# A minibinder for a helical face of a RidA family protein

The surface in question belongs to a RidA family protein from Actinomadura. It consists mostly of helices and nearby loops, where hydrophobic side chains lie among arginines and acidic residues.

Target sequence: MDETYREPYFDEALARPKAVRVGQAVWLGGTTAATPDGPAGGTDVVAQATEVIRRVDIALRQVGSALDEVVRIRVYLTDIGRRAEIVTLLRRFFPHRPATTMVEVGALLAPELLVQIEADAIVRP

Starting minibinder, 74 residues: MKYYVIFFDEDGEIEEYELDEDEESEDADNYDYAIVIAPKSFDEKDLKKKFPKFEKIDAFEMSNGLVIYNLKKK

Predicted starting complex, target first:
Amino acid sequence: MDETYREPYFDEALARPKAVRVGQAVWLGGTTAATPDGPAGGTDVVAQATEVIRRVDIALRQVGSALDEVVRIRVYLTDIGRRAEIVTLLRRFFPHRPATTMVEVGALLAPELLVQIEADAIVRP
Amino acid sequence: MKYYVIFFDEDGEIEEYELDEDEESEDADNYDYAIVIAPKSFDEKDLKKKFPKFEKIDAFEMSNGLVIYNLKKK
Repeated sequence: MDETYREPYFDEALARPKAVRVGQAVWLGGTTAATPDGPAGGTDVVAQATEVIRRVDIALRQVGSALDEVVRIRVYLTDIGRRAEIVTLLRRFFPHRPATTMVEVGALLAPELLVQIEADAIVRP
Repeated sequence: MKYYVIFFDEDGEIEEYELDEDEESEDADNYDYAIVIAPKSFDEKDLKKKFPKFEKIDAFEMSNGLVIYNLKKK
């Protein structure tokens, strides 16, 4: 069975987080700013992260949740030196301060990707 | 009301401002792009007043009541 080779720098799973909801609990898979033409936000990690948060919001809405219901965030950066700007950005979108982990990783799935975020939420009745 | 501006250019230069409603950012002319994060009460008139040298490329209304505006220098 032949499988068609696909360009590894873009995969729709990188651009569109998978949301799993069981009752009130929501888990989102990792999300990047990937597009077929390179990452939204280009070479700027804050611009990429802003797009990532927009995509997280879309995925949350699709399962009946919202950004203000996020309780856990994990941020994966290729350059931890930019962490202060990312913290500032997160506080603007998540003023309720979900539990957050931020780490540097050796690589994401494509070299132009600078940030990946995953999020968990608890839907309020 | 507060609104937030991220200015950036193709070379990776970046500058961020957290601004009250009556404040304006300095030195916008040095950057090619801006991202504005503001409450829904911040509308197109506010955007044109605060960022007259930029045009709106896109706007996204978030579930938490914020709007993201993507701007490009005219």

All structures and effects on binding here are computed, not measured, and reflect how a structure prediction model judges the interface. Each variant is made from the template, the best design so far, and compared with it. Swaps always refer to the binder. The first template is the starting design, which has no reliable placement on the target.

## I14E/E16L/F60L/I68Y

What follows from I14E/E16L in strand 2, F60L in strand 4 and I68Y in strand 5? Predicted affinity falls, so the template stays. Neither design docks convincingly, leaving no contacts to explain the loss.

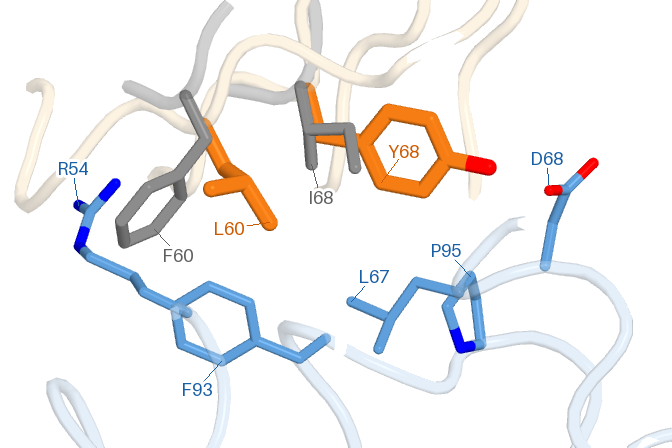
I68Y and F60L near target R54, L67 and F93, with the old binder laid onto the new pose, old side chains gray, new ones orange and target residues blue. Each close-up shows one of several predicted models, with close polar atoms joined by dashes; the text goes by what most predictions agree on, which may be fewer bonds.

## E61W/N64H

What if E61W replaces an acid in strand 4 with a bulky aromatic, while N64H alters a loop? This variant is expected to be a weaker binder and is dropped. Its position is uncertain, and so is the cause.

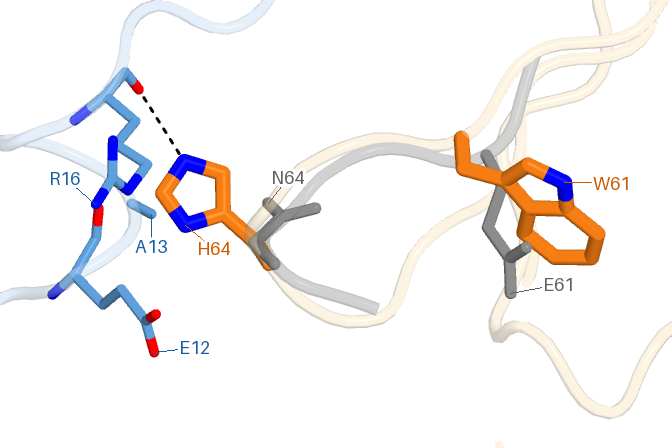
N64H and E61W, overlaid in the new pose, with target E12, A13 and R16.

## S63A/Y69V

How does the binder respond when S63A removes a loop hydroxyl and Y69V shrinks a side chain in strand 5? The modelled interface deteriorates. There is still no dependable pose to interpret, and neither swap is kept.

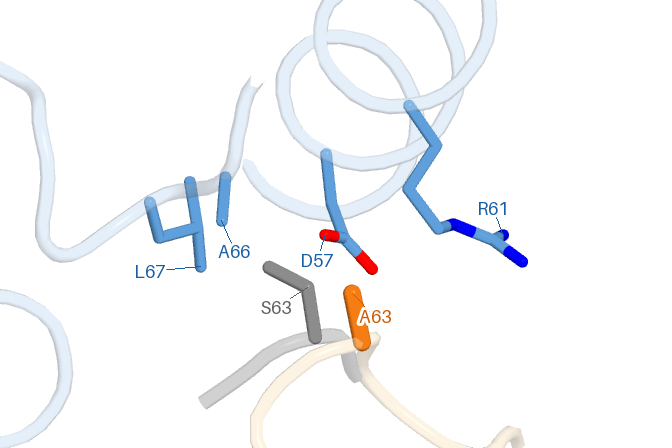
S63A beside target D57, R61, A66 and L67.

## F60M/E61D/M62L/S63N

What comes of F60M/E61D/M62L/S63N, which rewrites the end of strand 4 and the adjoining loop? Predicted affinity falls, although each position keeps its broad polar or nonpolar character. The variant, also unplaced, is discarded.

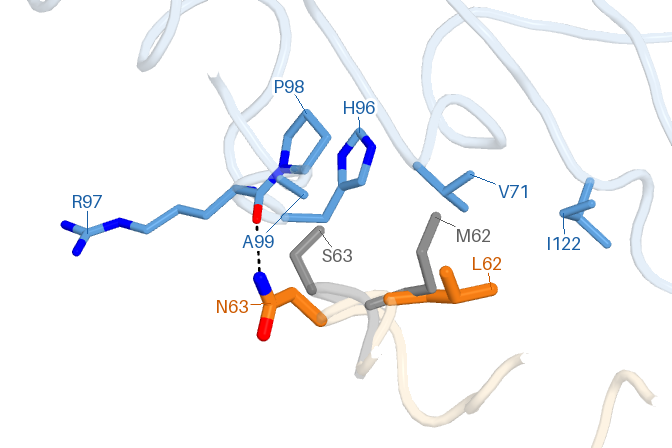
M62L and S63N, overlaid in the new pose, with target V71, H96, R97 and P98.

## Y4Q/F8M/S63G/I68L

What happens when Y4Q/F8M takes two aromatic rings out of strand 1, alongside S63G in a loop and I68L in strand 5? A weaker binder is expected, and the template is unchanged. Docking remains too doubtful to say why.

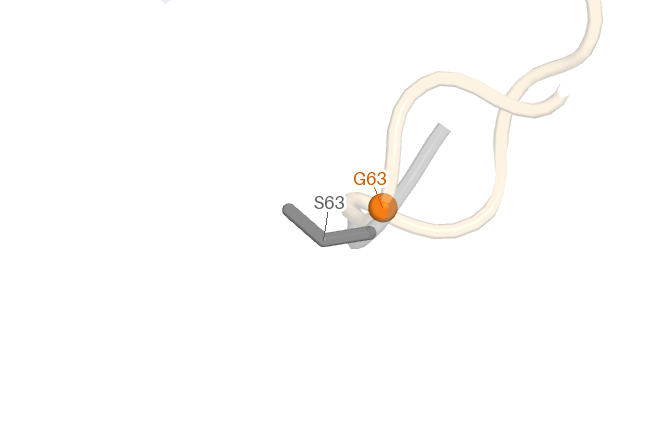
S63G, overlaid in the new pose, with no target residue near enough to draw.

## I37L/F60Y

How do I37L, which shifts a methyl branch in strand 3, and F60Y, which adds a hydroxyl in strand 4, fare together? Predicted affinity stays about level. These conservative swaps leave the placement unresolved and are not adopted.

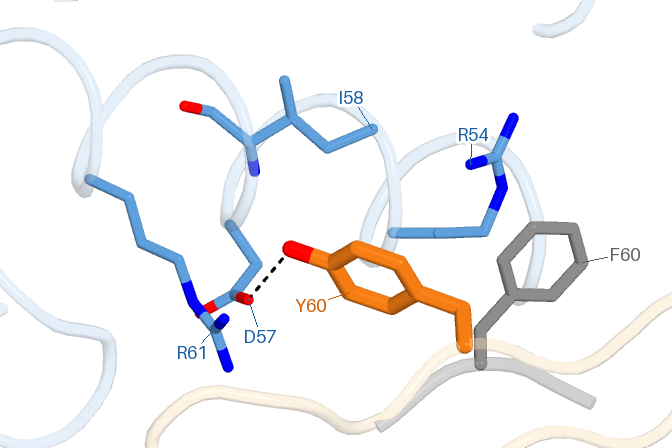
F60Y beside target R54, D57, I58 and R61.

## E10Q/E18M/I35T/F60K

What if E10Q/E18M removes acids from a loop and strand 2, while I35T/F60K makes strands 3 and 4 more polar? The modelled interface deteriorates, and the swaps are set aside. Lost hydrophobic surface on strands 3 and 4 may contribute, but no trustworthy contacts support that guess.

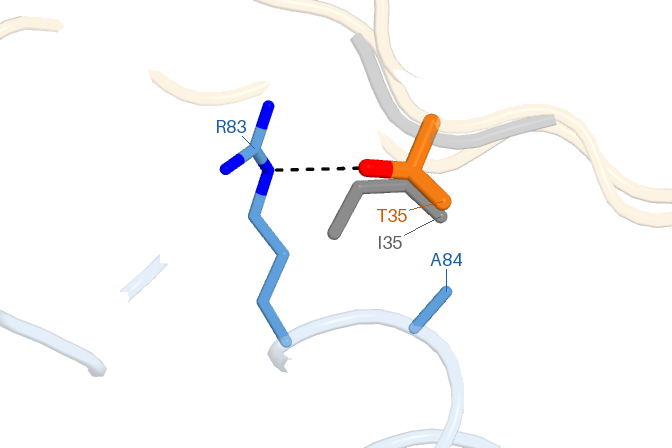
I35T, overlaid in the new pose, with target R83 and A84.

## E18R/S63Q

What is the effect of reversing a strand 2 charge with E18R and lengthening a loop side chain with S63Q? The variant is expected to be a weaker binder. It finds no clear site that would explain this, and the starting design remains the template.

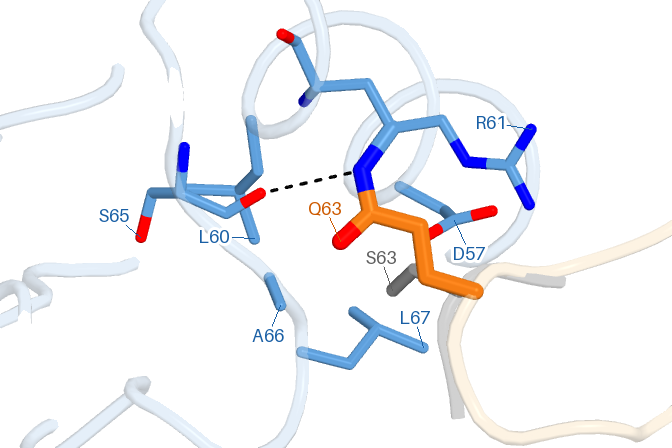
S63Q near target D57, L60, R61 and L67.

## F8Y/D9N/I14V/N70V

What do F8Y/D9N in strand 1, I14V in strand 2 and N70V in strand 5 do, at positions with no established partners? Predicted affinity rises sharply, and this variant becomes the template.

The binder now has a well-defined pose. Its Y8 lies against target D44, V46 and E85 and hydrogen-bonds to D44, while its V14 rests on target A84, E85 and T88. More lightly, binder N9 grazes target R82 and E85, and binder V70 brushes target A47.

Tyrosine offers a hydrogen bond that phenylalanine's side chain cannot make, and removing the charge at position 9 may ease the approach to target E85. Both are plausible reasons, but the four swaps share the credit.

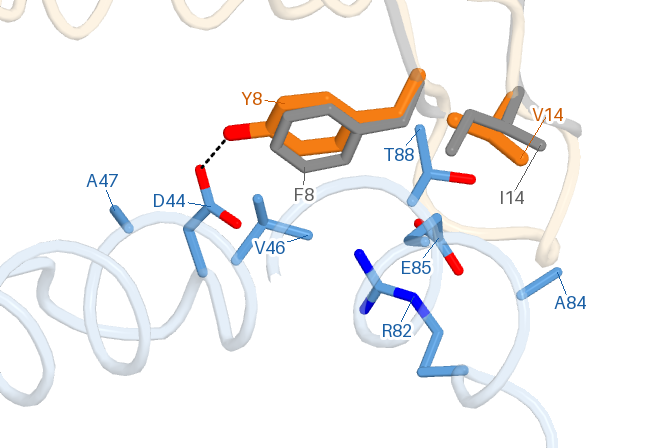
F8Y and I14V, overlaid in the new pose, with target D44, V46, A84, E85 and T88.

## Y4K/Y8W/E13H/I68L

In the template, binder Y4 leans on target R92, Y8 bonds to target D44, E13 skims target E85 and I68 meets target F93. What does Y4K/Y8W/E13H/I68L do? The modelled interface deteriorates badly, and the template stands.

The binder sits differently. Its W8 leaves target D44, hydrogen-bonds to the backbone of target E85 and lies along that residue, T88 and L89. Binder K4 brings a positive charge close to target R92, H13 has no lasting partner, and L68 contacts target R92 and F93. Charge repulsion and the lost tyrosine bond are likely costs, though neither is tested alone.

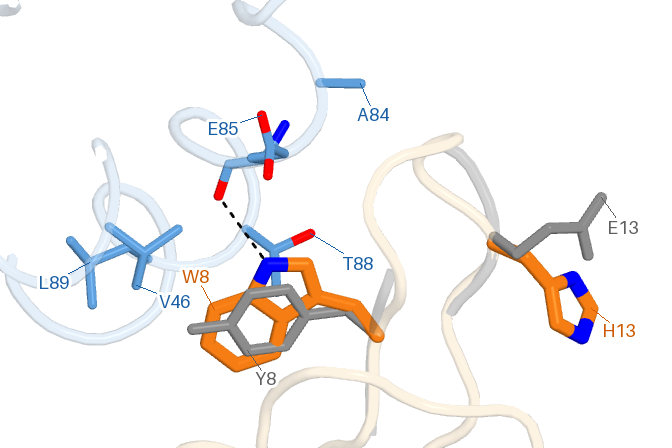
Y8W and E13H, overlaid in the new pose, with target V46, E85, T88 and L89.

## E16P/I37L

Binder E16 rests on target T88 and forms salt bridges with target R91 and R92, while binder I37 sits against target R92 and F93. How does E16P/I37L turn out? Predicted affinity falls steeply, and the pair is rejected.

The binder no longer has a definite placement. Proline is the likelier culprit, since it removes both the charge and a backbone NH from a strand. I37L appeared earlier in a neutral pair, but that design was undocked, so it is not cleared.

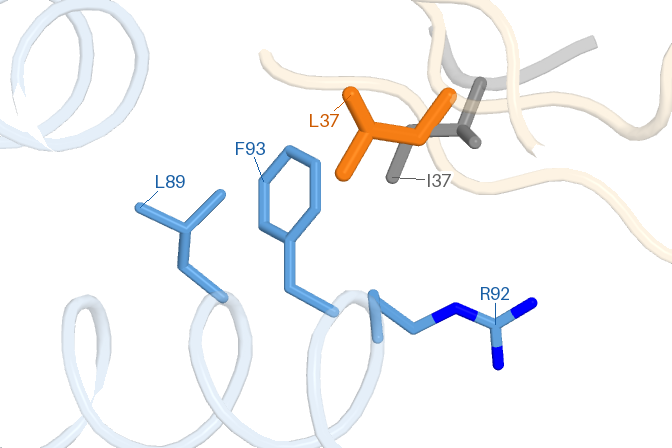
I37L beside target L89, R92 and F93.

## G12R/V14Q/E16Q/F60L

Along strand 2, binder G12 just reaches target G81, R82, A84 and E85, V14 covers target A84, E85 and T88, and E16 pairs with target R91 and R92. Binder F60 lies on target T50 and R54. What results from G12R/V14Q/E16Q/F60L? The variant is expected to be a much weaker binder and is not retained.

Its pose becomes unreliable. Arginine may crowd the space left by glycine and repel target R82, while the glutamines give up a compact nonpolar contact and the salt bridges. These effects cannot be separated from that of F60L.

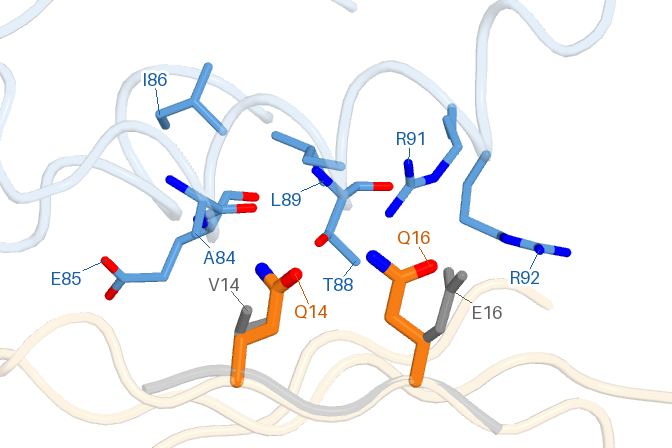
V14Q and E16Q, laid onto the template's pose, with target A84, E85, T88, R91 and R92.

## E10D/Y33G

Binder E10, in a loop, makes glancing contact with target R82, as does binder Y33, in strand 3, with target D44. What if E10D/Y33G shortens one side chain and removes the other? The modelled interface improves, making this the new template.

Binder D10 still only brushes target R82, and G33 has no consistent contact. Elsewhere, binder V70 settles more fully against target A47. Trimming the rim may let the sheet sit closer, but the contacts at the swapped positions do not explain the gain.

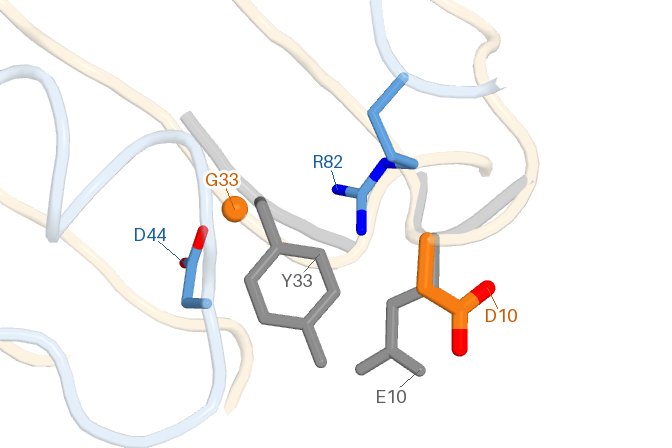
E10D and Y33G with target D44 and R82.

## Y4F/E16D

Binder Y4 lies along target R92, and binder E16 touches target T88 while bridging to R91 and R92. What does Y4F/E16D change? Predicted affinity is essentially unchanged, so the template keeps Y4 and E16.

Binder F4 still meets target R92, suggesting that the ring matters more than the hydroxyl. Binder D16 retains target T88 and the R92 salt bridge but loses the one to R91, which therefore seems dispensable in this setting.

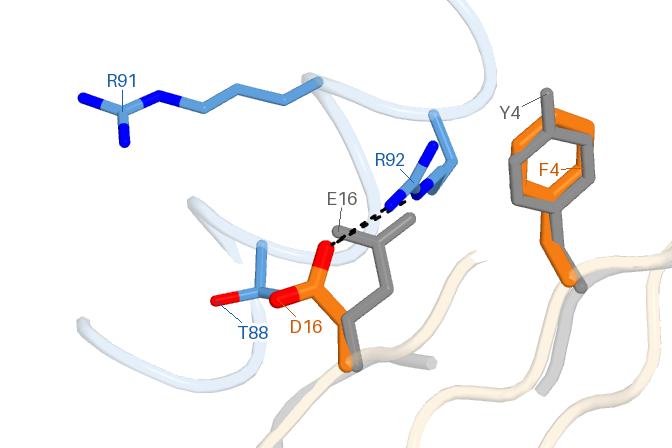
E16D and Y4F with target T88, R91 and R92.

## M62K/S63R

Binder M62 nestles against target R54, D57 and F93, and binder S63 hydrogen-bonds to target D57 through both backbone and side chain. How does M62K/S63R fare? The modelled interface deteriorates severely, and both swaps are dropped.

No credible pose remains. Although target D57 is acidic, it is flanked by target R54 and R61, so added positive charges may be repelled. Losing methionine's nonpolar contact and serine's short-range hydrogen bond could also matter.

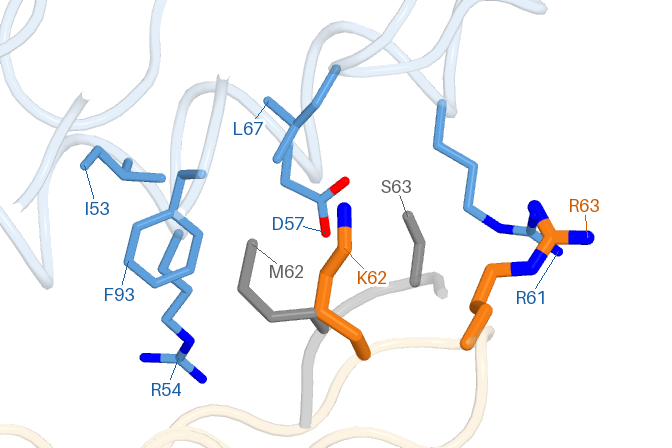
M62K and S63R, laid onto the template's pose, with target R54, D57, R61 and F93.

## I6Y/E13Y/E16R/I68R

Binder I6 fits against target T88, L89 and R92, and binder I68 against target F93. Binder E13 grazes target E85, while E16 pairs with target R91 and R92. What follows from I6Y/E13Y/E16R/I68R? A far weaker binder is expected, and the template holds.

The variant cannot be placed with confidence. In the template's pose, binder R16 would face two arginines, R68 would put charge on a hydrophobic patch, and Y6 might be too bulky. Any of these could contribute.

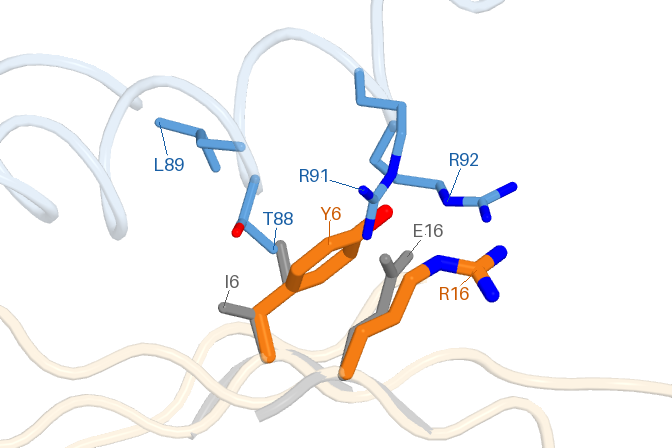
I6Y and E16R, laid onto the template's pose, with target T88, L89, R91 and R92.

## D10F/E16D/I35L/V70L

Binder D10 skims target R82, E16 engages target T88, R91 and R92, I35 sits on target V46, T50 and L89, and V70 meets target A47. What does D10F/E16D/I35L/V70L bring? Predicted affinity falls a long way, and nothing is carried forward.

The defined pose is lost. Because E16D was tolerated alongside Y4F, suspicion rests on the other swaps. Leucines may fit poorly where the β-branched isoleucine and valine meet the target's helices, or phenylalanine may disturb the loop.

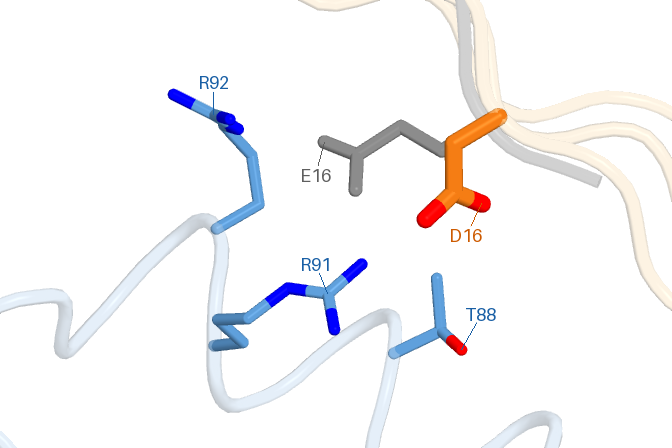
E16D, laid onto the template's pose, with target T88, R91 and R92.

## Y8F/N9D/A38T/D58N

Binder Y8 hydrogen-bonds to target D44, and the backbone of binder N9 to target R82. Binder A38 has no regular partner, and binder D58 lies near the like-charged target E51. What is the result of Y8F/N9D/A38T/D58N? The modelled interface deteriorates greatly, so the template is retained.

Docking is again uncertain. Y8F/N9D restores two starting residues, removing the hydroxyl and returning an acid near target E85. That probably outweighs any relief of repulsion from D58N, although A38T or D58N could carry costs too.

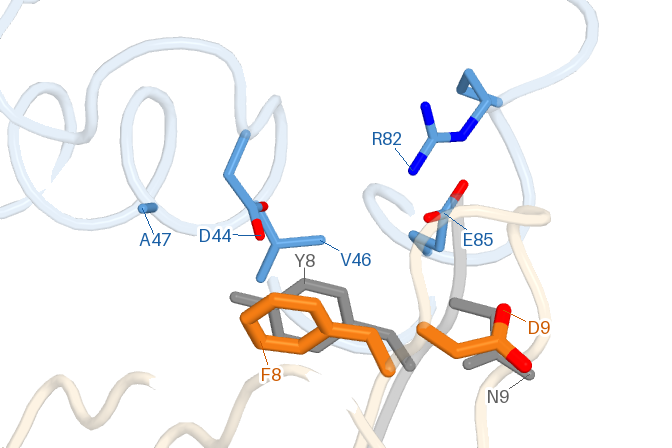
Y8F and N9D with target D44, V46, A47, R82 and E85.

## F8Y/D9N/E10D/I14V/Y33G/N70V

Which design is best overall? It is the one combining F8Y/D9N/I14V/N70V with E10D/Y33G. It has a confidently modelled interface and is expected to be a much stronger binder than the start.

Final sequence: MKYYVIFYNDDGEVEEYELDEDEESEDADNYDGAIVIAPKSFDEKDLKKKFPKFEKIDAFEMSNGLVIYVLKKK

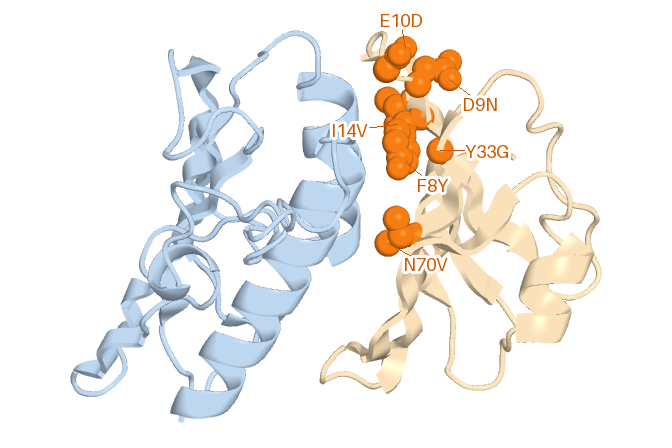
The whole final complex, with the target pale blue, the binder pale orange and side chains that differ from the start as orange spheres.

What, then, does this target want from a binder? The predictions favor a sheet that lays a nonpolar face across its helices. Compact, branched side chains supply much of it: binder I6 and V14 around target T88, binder I35 and V70 around target V46 and A47, and binder I37 and I68 on target F93. The larger binder F60 and M62 extend this face toward target R54.

Around that center, the predictions favor tyrosine at binder position 8 for target D44, a neutral residue at 9, an aromatic ring at 4 and an acid of either length at 16 for target R92, and serine at 63 for target D57. Smaller residues at binder positions 10 and 33 are favored as a pair.

They disfavor variants that place positive charge near the target's arginines, as at binder positions 4, 12, 16, 62 and 63, put proline in strand 2, replace binder Y8, or add bulk or polarity to the nonpolar face. Since every variant combines swaps, each of these preferences remains an inference.